# Fitting a nanobody to a Chloroflexota ferredoxin

A single aspartate sits in a strand beside a patch of loops, the only acidic side chain in a site rich in hydrophobic and uncharged polar residues. The site belongs to the ferredoxin subunit of a non-heme iron oxygenase from Chloroflexota, and the binder modelled against it was a 118-residue nanobody. Every structure and outcome here was computed, and no claim about binding was tested at the bench.

The target sequence: MTFVSVASVHNVPAGSAVQVVVNGQQIGLFNCAGTIYATDNICTHAYAELHEGTIDADDCSIECPLHGARFDLATGRALSLPAIMPVQIYAVRIEGDDIQVAL

The starting nanobody: EVQLVESGGGLVQAGGSLRLSCAASGSIFSENNNRWYRQAPGKQRELVASIMIGGETGYVDSVKGRFTISRDNAENTLYLQMNSLKPEDTAVYYCWDWDYFGDPRNYWGQGTQVTVSS

Modelled complex:
């Protein structure tokens, strides 16, 4: 796997999420309490963009904006129905201000 | 190991139709999320359509109403029915599979060329 630069940490402040597109793949970057997570940005239950959902800072989960399915940002596990399939996660490396994702 | 092979591409006149197929080995499509992507010359690869494990489908706006993604569980085959084709649909089309329960990596086919002439 190869780390690819995708964004600056300044573009993803705490509590925020953004979509980045790397070679056509839509990846969500989520900053939960200072830790940046990377997932597939497409919810596994329905065609929805996860970065538009709500981060819960208490357990670092992301709630899909369409049907409210929740996923653990660290593991990708589905935490609530209607989702049963996890979301794909990607390893994140920070070098200086540079956010890199392993693809 | 998962291998994906696309077919059904070709040259077609604007307004025409094509049906793309993707056959898989080493993966069971009915248990996975699947997608079609495309890459036009000089452009970044882009998502076209998705189908979820439960069968729900999604499409990018530029193809809604013209393209239909589907699966045939008996044949373990993913399809993209493309109707009312336009020159801007010209691209290499790629099959994509995420086999979470088997080998949890995403897999790409080699692609099939679709060329739409005006």
């Amino acid at each position: 796997m190869t780390f690819v630069s995708v964004a600056s940490v300044h573009n993803v402040p705490a509590g925020s999420a953004v979509q980045v597109v790397v070679n056509g793949q839509q990846i969500g970057l989520f900053n939960c309490a200072g830790t940046i997570y990377a997932t597939d940005n497409i919810c596994t239950h329905a065609y929805a963009e996860l970065h538009e959902g709500t981060i819960d800072a208490d357990d670092c989960s992301i709630e899909c904006p369409l049907h409210g399915a929740r996923f653990d940002l660290a593991t990708g596990r589905a935490l609530s129905l209607p989702a049963i399939m996890p979301v794909q996660i990607y390893a994140v490396r920070i070098e200086g201000d540079d956010i890199q994702v392993a693809l | 190991e998962v291998q994906l092979v696309e077919s059904g591409g070709g040259l077609v006149q604007a307004g025409g139709s094509l049906r793309l197929s993707c056959a898989a080995s080493g993966s069971i499509f009915s248990e996975n999320n699947n997608r079609w992507y495309r890459q036009a010359p000089g452009k970044q690869r882009e998502l076209v359509a998705s189908i979820m494990i439960g069968g729900e489908t999604g499409y990018v706006d530029s193809v809604k109403g013209r393209f239909t993604i589907s699966r045939d569980n008996a044949e373990n085959t993913l399809y993209l029915q493309m109707n009312s084709l336009k020159p801007e649909d010209t691209a290499v089309y790629y099959c994509w599979d995420w086999d979470y329960f088997g080998d949890p990596r995403n897999y790409w086919g080699q692609g099939t060329q679709v060329t739409v002439s005006s």

Residues are numbered sequentially along each chain, without an antibody numbering scheme. In the starting model, the nanobody's R35 formed a salt bridge with that aspartate, D40. CDR2 lay against the target's T44, A46 and M85, while CDR3 covered its stretch from M85 to Q88. Each step made one or more mutations in the running best and was judged against it.

## CDR2 beside I42, CDR3 over P86

The first step, S50M, ranked higher than the start. Serine at this CDR2 position had only grazed the target's Y47, whereas methionine packed against both Y47 and I42. Its longer, flexible, nonpolar side chain probably bridged a gap that serine was too short to fill. The nanobody's I53 also picked up a contact with the target's I84, and S50M was carried forward.

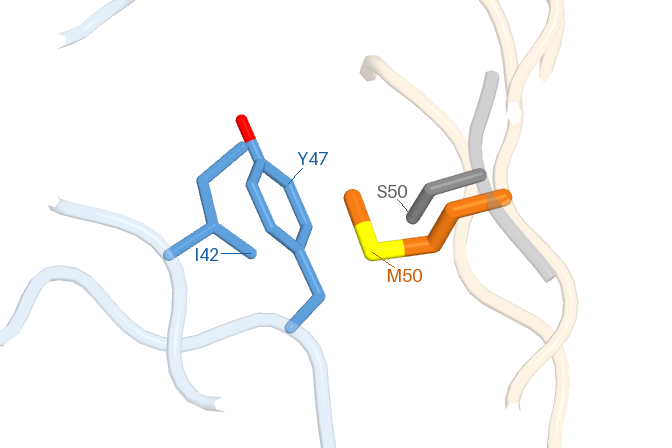
S50M beside the target's I42 and Y47, with the old side chain in gray, the new one in orange and target residues in blue. In every panel, a dashed line is a polar contact in that particular model; only those that persist from model to model count as bonds in the text.

W98L was predicted to weaken binding sharply. The CDR3 tryptophan had lain across the target's M85, P86, V87 and Q88, and with leucine there the complex could not be modelled with confidence. Leucine is hydrophobic too, but it presumably could not replace the broad, flat face of an indole ring.

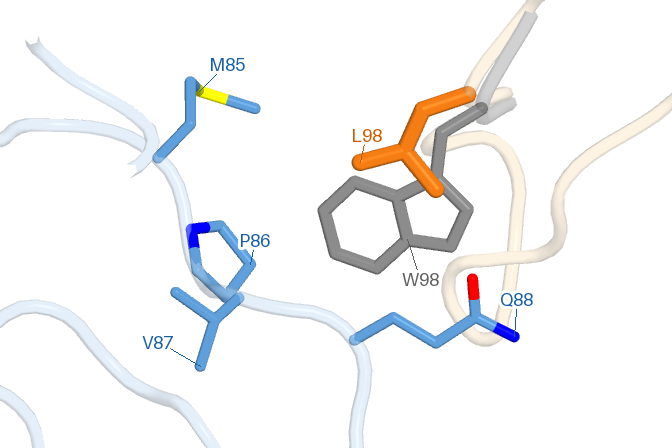
W98L with the target's M85, P86, V87 and Q88.

Y100A left the ranking about where it was. Alanine still packed on the target's M85 and P86, as the CDR3 tyrosine had, and the neighbouring F101 moved onto the same residues while I53 let go of I84. The tyrosine ring seemed dispensable, perhaps because F101 could cover for it. The running best kept Y100.

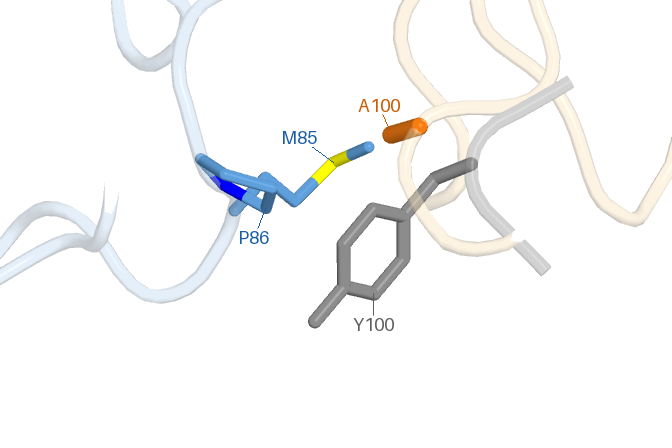
Y100A next to the target's M85 and P86.

## Around T44, Y47 and M85

N33H ranked lower. In the running best, this CDR1 asparagine hydrogen-bonded to the backbone of the target's T44 and rested on M85. The histidine variant gave no reliable pose. Histidine can form hydrogen bonds, but its bulkier ring may not have placed a polar atom where the amide did.

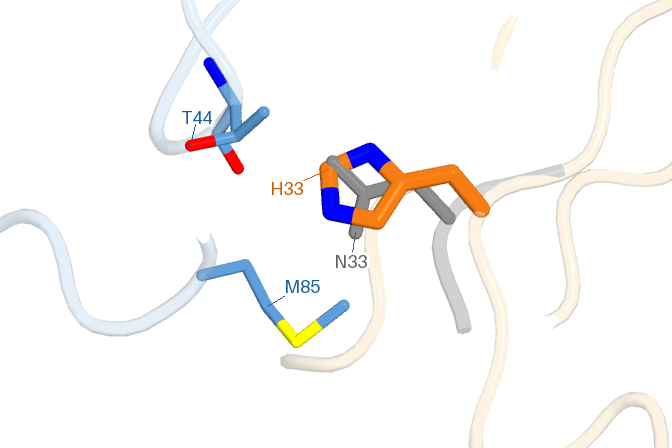
N33H with the target's T44 and M85.

Y59I made no real difference to the ranking and was not kept. Tyrosine and isoleucine alike only brushed the target's Y47, so this CDR2 position appeared to lie at the rim, where shape mattered little.

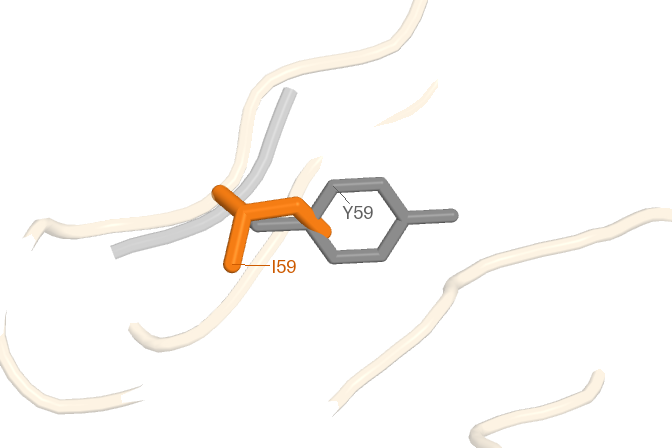
Y59I, with no target residue near enough to be drawn.

With Y100R, predicted binding was again essentially unchanged. Arginine gave up the tyrosine's packing on the target's M85 and kept only a light touch on P86. Both a small side chain and a long, charged one had now been tolerated here, which suggested that the ring contributed little. Tyrosine stayed for the time being.

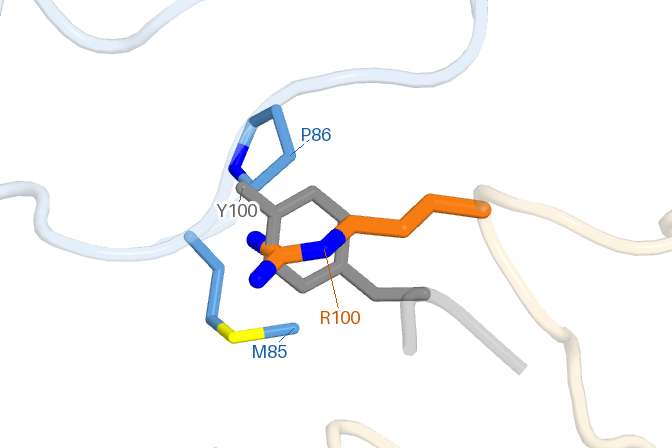
Y100R alongside the target's M85 and P86.

N33L was predicted to weaken binding. Leucine is close to asparagine in size and still packed on the target's M85, but its side chain could not hydrogen-bond to T44. CDR2 contacts shifted too: M52 lost the target's A46 and I53 lost I84, while V60 gained Y47. Filling the space was apparently not enough without the polar group.

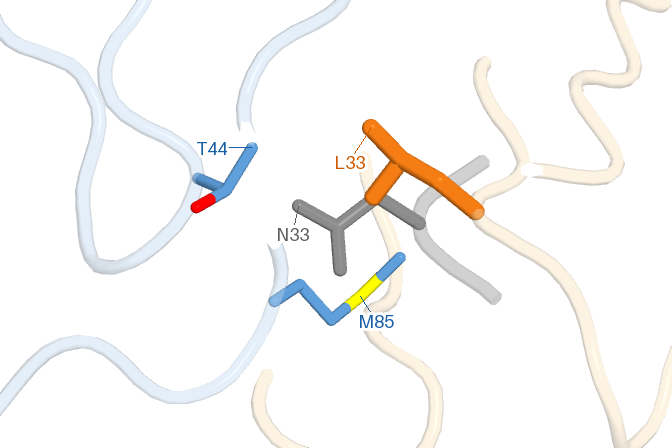
N33L near the target's T44 and M85.

## CDR1, from D40 to T44

R35I ranked far lower. The CDR1 arginine had paired its positive charge with the target's D40 and packed against I42, and the isoleucine variant had no dependable binding pose. A short, nonpolar side chain cannot form that salt bridge, and it may have left the aspartate at the interface without a partner.

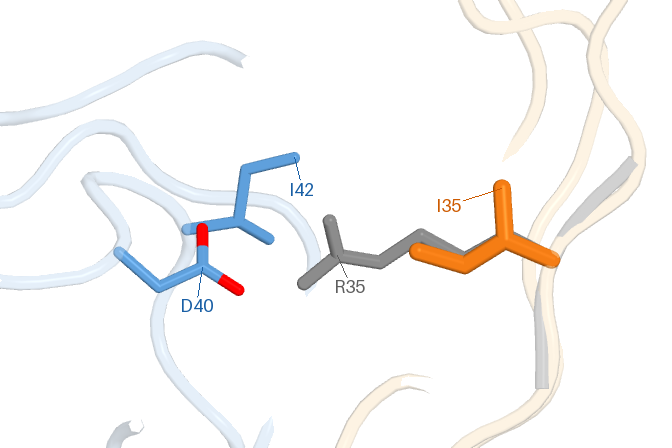
R35I, laid onto the earlier design's pose, with the target's D40 and I42.

N33F also fell below the running best. Phenylalanine replaced the amide that bonded to the target's T44 with a large nonpolar ring, and the placement of the nanobody became uncertain. Any benefit of a more hydrophobic neighbour for M85 was probably outweighed by the missing hydrogen bond or the extra bulk.

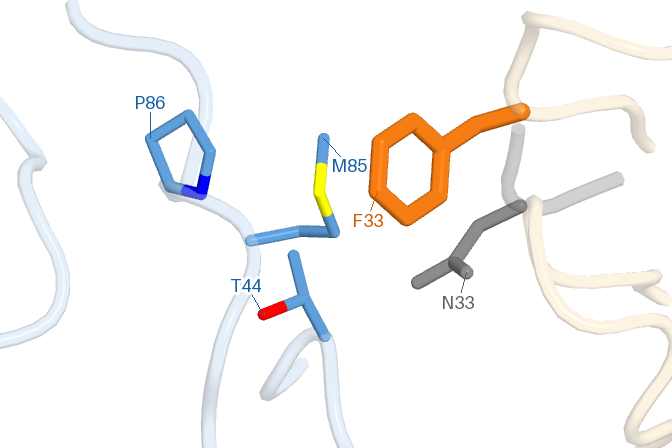
N33F among the target's T44, M85 and P86.

The combination E31I+M50S+G102N ranked lower. In CDR1, position 31 lost its faint contact with the target's M85, and in CDR3, position 102 had no steady contact before or after. Serine at 50 gave up the methionine's packing on I42 and Y47. Hydrogen bonds from N33 to the target's T44 and from N106 to Q25 disappeared, as did the contact of I53 with I84. Undoing the first step was a plausible cause, though the three mutations could not be separated.

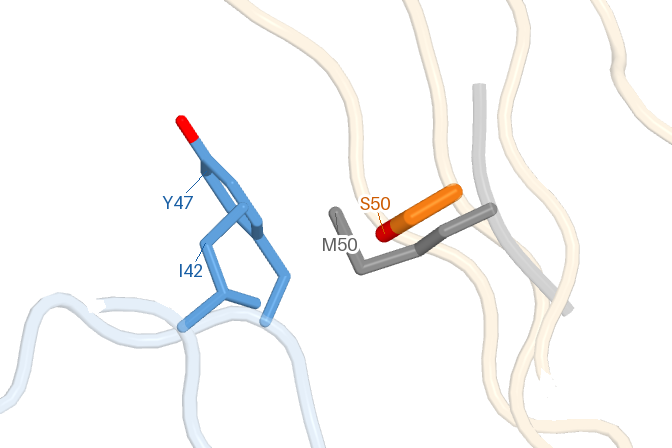
M50S, one of this step's mutations, with the target's I42 and Y47.

For N33G, the prediction was weaker binding. Glycine made no lasting contact with the target, so the T44 hydrogen bond and the M85 packing both went. W98 also came off the target's M85, and I53 off I84. Larger, similar-sized and smaller replacements had all ranked lower, pointing to a need for asparagine's particular geometry and polarity.

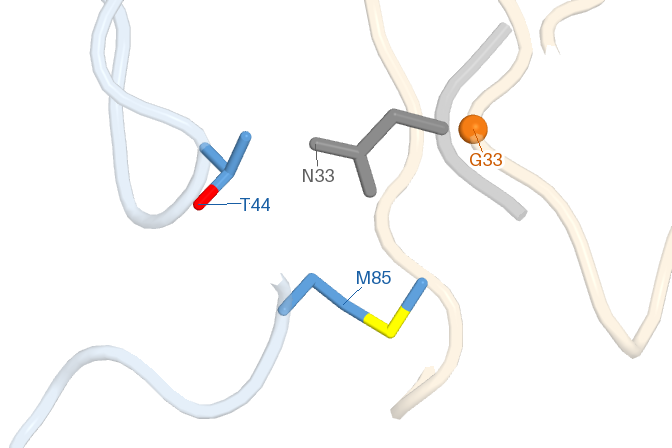
N33G with the target's T44 and M85.

## The I42–Y47 loop and the Q88 edge

M52F was predicted to strengthen binding. The CDR2 methionine had packed on the target's T44, H45 and A46. Phenylalanine kept those contacts and extended them to I42 and Y47, its rigid ring apparently covering more of the loop. The gain came even though I53 lost the target's I84 and W98 lost P86 and V87. F52 joined M50 in the running best.

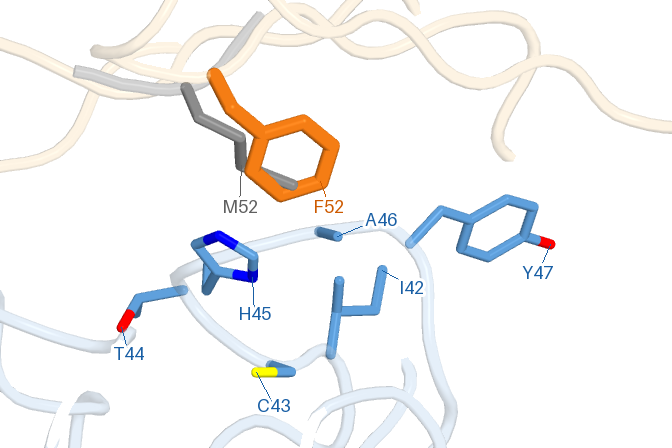
M52F against the target's loop from I42 to Y47.

P104R ranked about level with that design. The CDR3 proline had packed on the target's Q88, which arginine only skimmed, while W98 regained P86 and V87. The small loss and gain may have cancelled out, and the mutation was not carried forward.

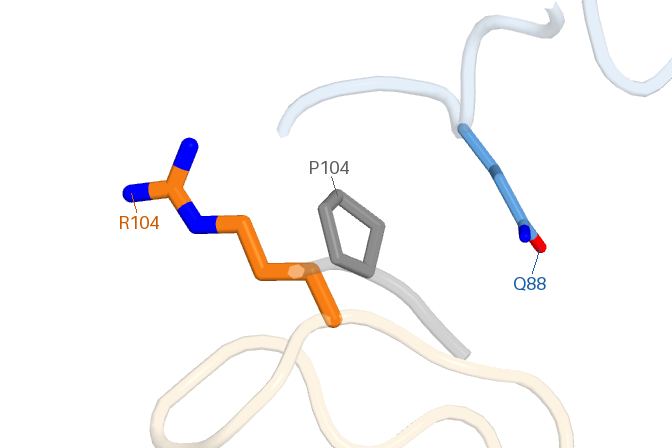
P104R beside the target's Q88.

F52Q+W98Y+P104Q dropped far down the ranking. It replaced the phenylalanine on the target's I42–Y47 loop, the tryptophan then touching T44, M85 and Q88, and the proline on Q88. No trustworthy pose emerged. Changing two large aromatic contacts at once was a likely cause, but this step could not apportion the blame.

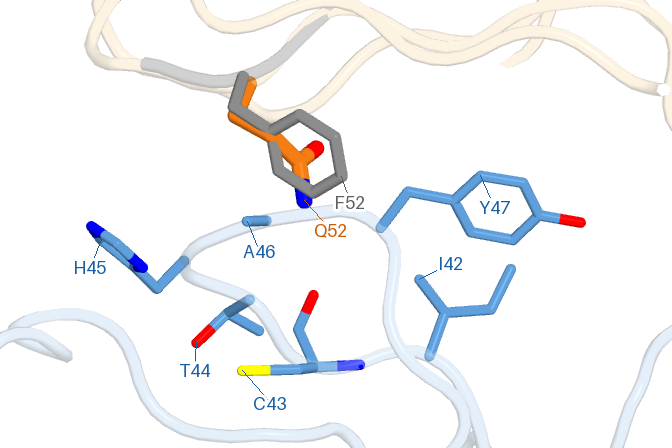
F52Q, laid onto the earlier design's pose, with the target's I42 to Y47.

Much weaker binding was predicted for F52V+Y100L+R105L, which also lacked a convincing pose. Y100 had packed on the target's M85 and P86 but had proved replaceable, and R105 in CDR3 had only grazed Q88. That made F52V the leading suspect, since valine is too small to span the loop as phenylalanine did, although it was not tested alone.

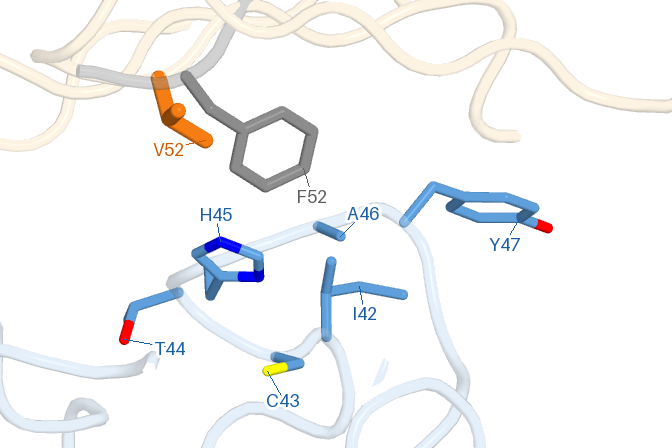
F52V facing the target's I42 to Y47.

M50S+Y100L+N106Y ranked far lower as well, and the model could not settle on a binding position. The mutations removed the methionine that packed on the target's I42 and Y47, the tyrosine on M85 and P86, and a CDR3 asparagine that hydrogen-bonded to Q25, Q88 and Y90. A bulky tyrosine may have fitted that polar cluster poorly, but its effect was entangled with the other two changes.

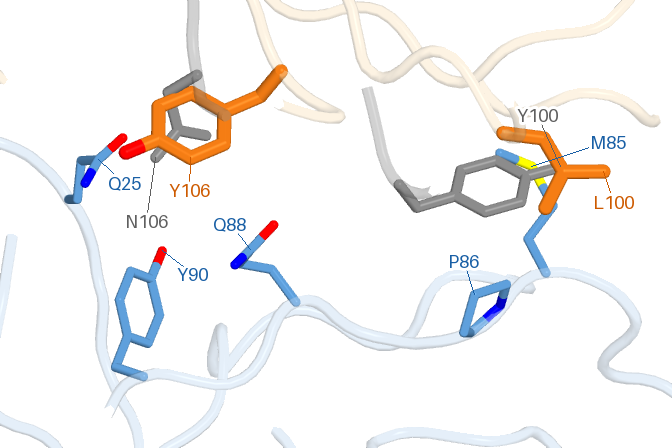
N106Y and Y100L with the target's Q25, M85, P86, Q88 and Y90.

## The I84–P86 stretch and neighbouring loops

I28T+Y59F+Y100G ranked higher. Position 28 in CDR1 stayed clear of the target, and position 59 still only brushed its Y47. Glycine at 100 kept just a light contact with M85 and P86, while F101 now packed on the target's I84, M85 and P86. Removing the tyrosine may have given F101 room, but a similar shift after Y100A had brought no gain, so the contacts did not fully explain the result. All three mutations were carried forward, with none individually credited.

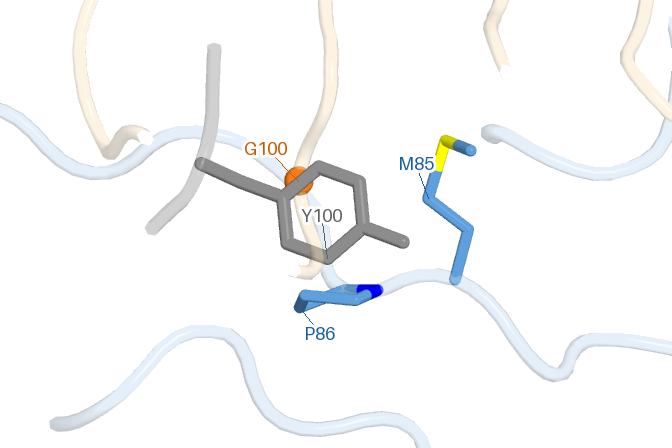
Y100G by the target's M85 and P86.

F52Q, this time alone, was predicted to weaken binding greatly. Glutamine hydrogen-bonded to the backbone of the target's C43 and T44 and still packed on T44 and H45, but it lost I42, A46 and Y47. The framework's W108 also left the target's Q25. The new hydrogen bonds apparently did not compensate for the lost nonpolar coverage, which fitted phenylalanine's earlier advantage over methionine.

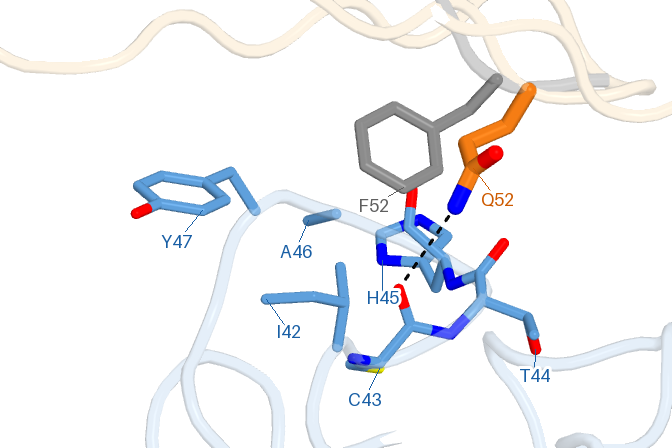
F52Q at the target's I42 to Y47 loop.

P104R, tried on the updated running best, ranked higher and was kept. Here the proline had only grazed the target's Q88, while arginine hydrogen-bonded to the backbone of T75 and packed on P86. The same mutation had been neutral before I28T+Y59F+Y100G. One reading is that the altered CDR3 let arginine reach a new partner while leaving less proline packing to lose.

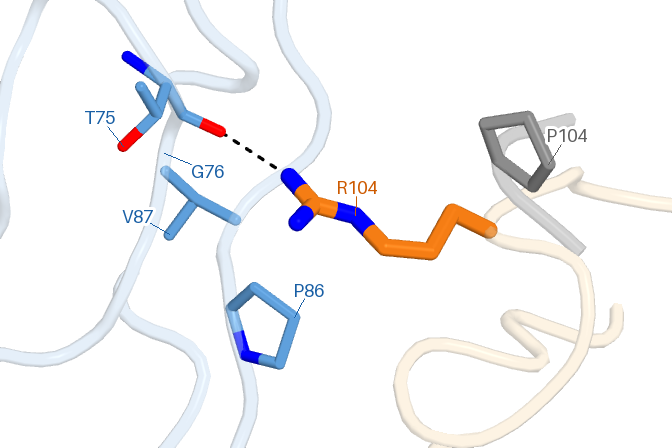
P104R with the target's T75, G76, P86 and V87.

## The whole interface

The best design overall carried I28T+S50M+M52F+Y59F+Y100G+P104R. It ranked far above the start, and its interface was predicted with confidence.

Its sequence: EVQLVESGGGLVQAGGSLRLSCAASGSTFSENNNRWYRQAPGKQRELVAMIFIGGETGFVDSVKGRFTISRDNAENTLYLQMNSLKPEDTAVYYCWDWDGFGDRRNYWGQGTQVTVSS

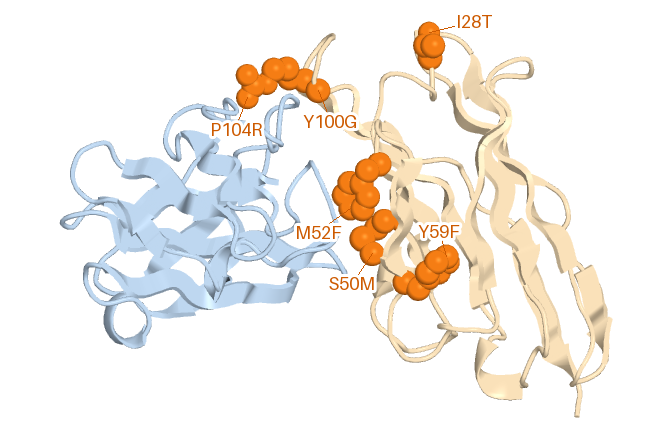
The final complex, with the target in pale blue, the nanobody in pale orange and side chains that differ from the start as orange spheres.

The predictions favored broad nonpolar coverage of the target's I42–Y47 loop, supplied by methionine at nanobody position 50 and phenylalanine at 52. Along the target's I84–Q88 stretch, they favored tryptophan at 98, which in the final model packed on M85 and Q88 and hydrogen-bonded to the P86 backbone. F101 and I53 added packing nearby, and the framework's Q44 and W108 rested on the target's G24 and Q25, though none of those four was mutated.

The favored polar contacts were specific: arginine at 35 for the target's D40, asparagine at 33 for the T44 backbone and, in the final CDR3 setting, arginine at 104 for the T75 backbone. N106 kept a hydrogen bond to the target's Q88, but was only ever changed alongside other residues. Positions 59 and 100 were more forgiving.

What the predictions argued against was shrinking W98, removing the charge at 35, replacing N33, or putting small or polar side chains at 50 and 52. On the target's I42–Y47 loop, they preferred a well-fitted aromatic ring even to new hydrogen bonds.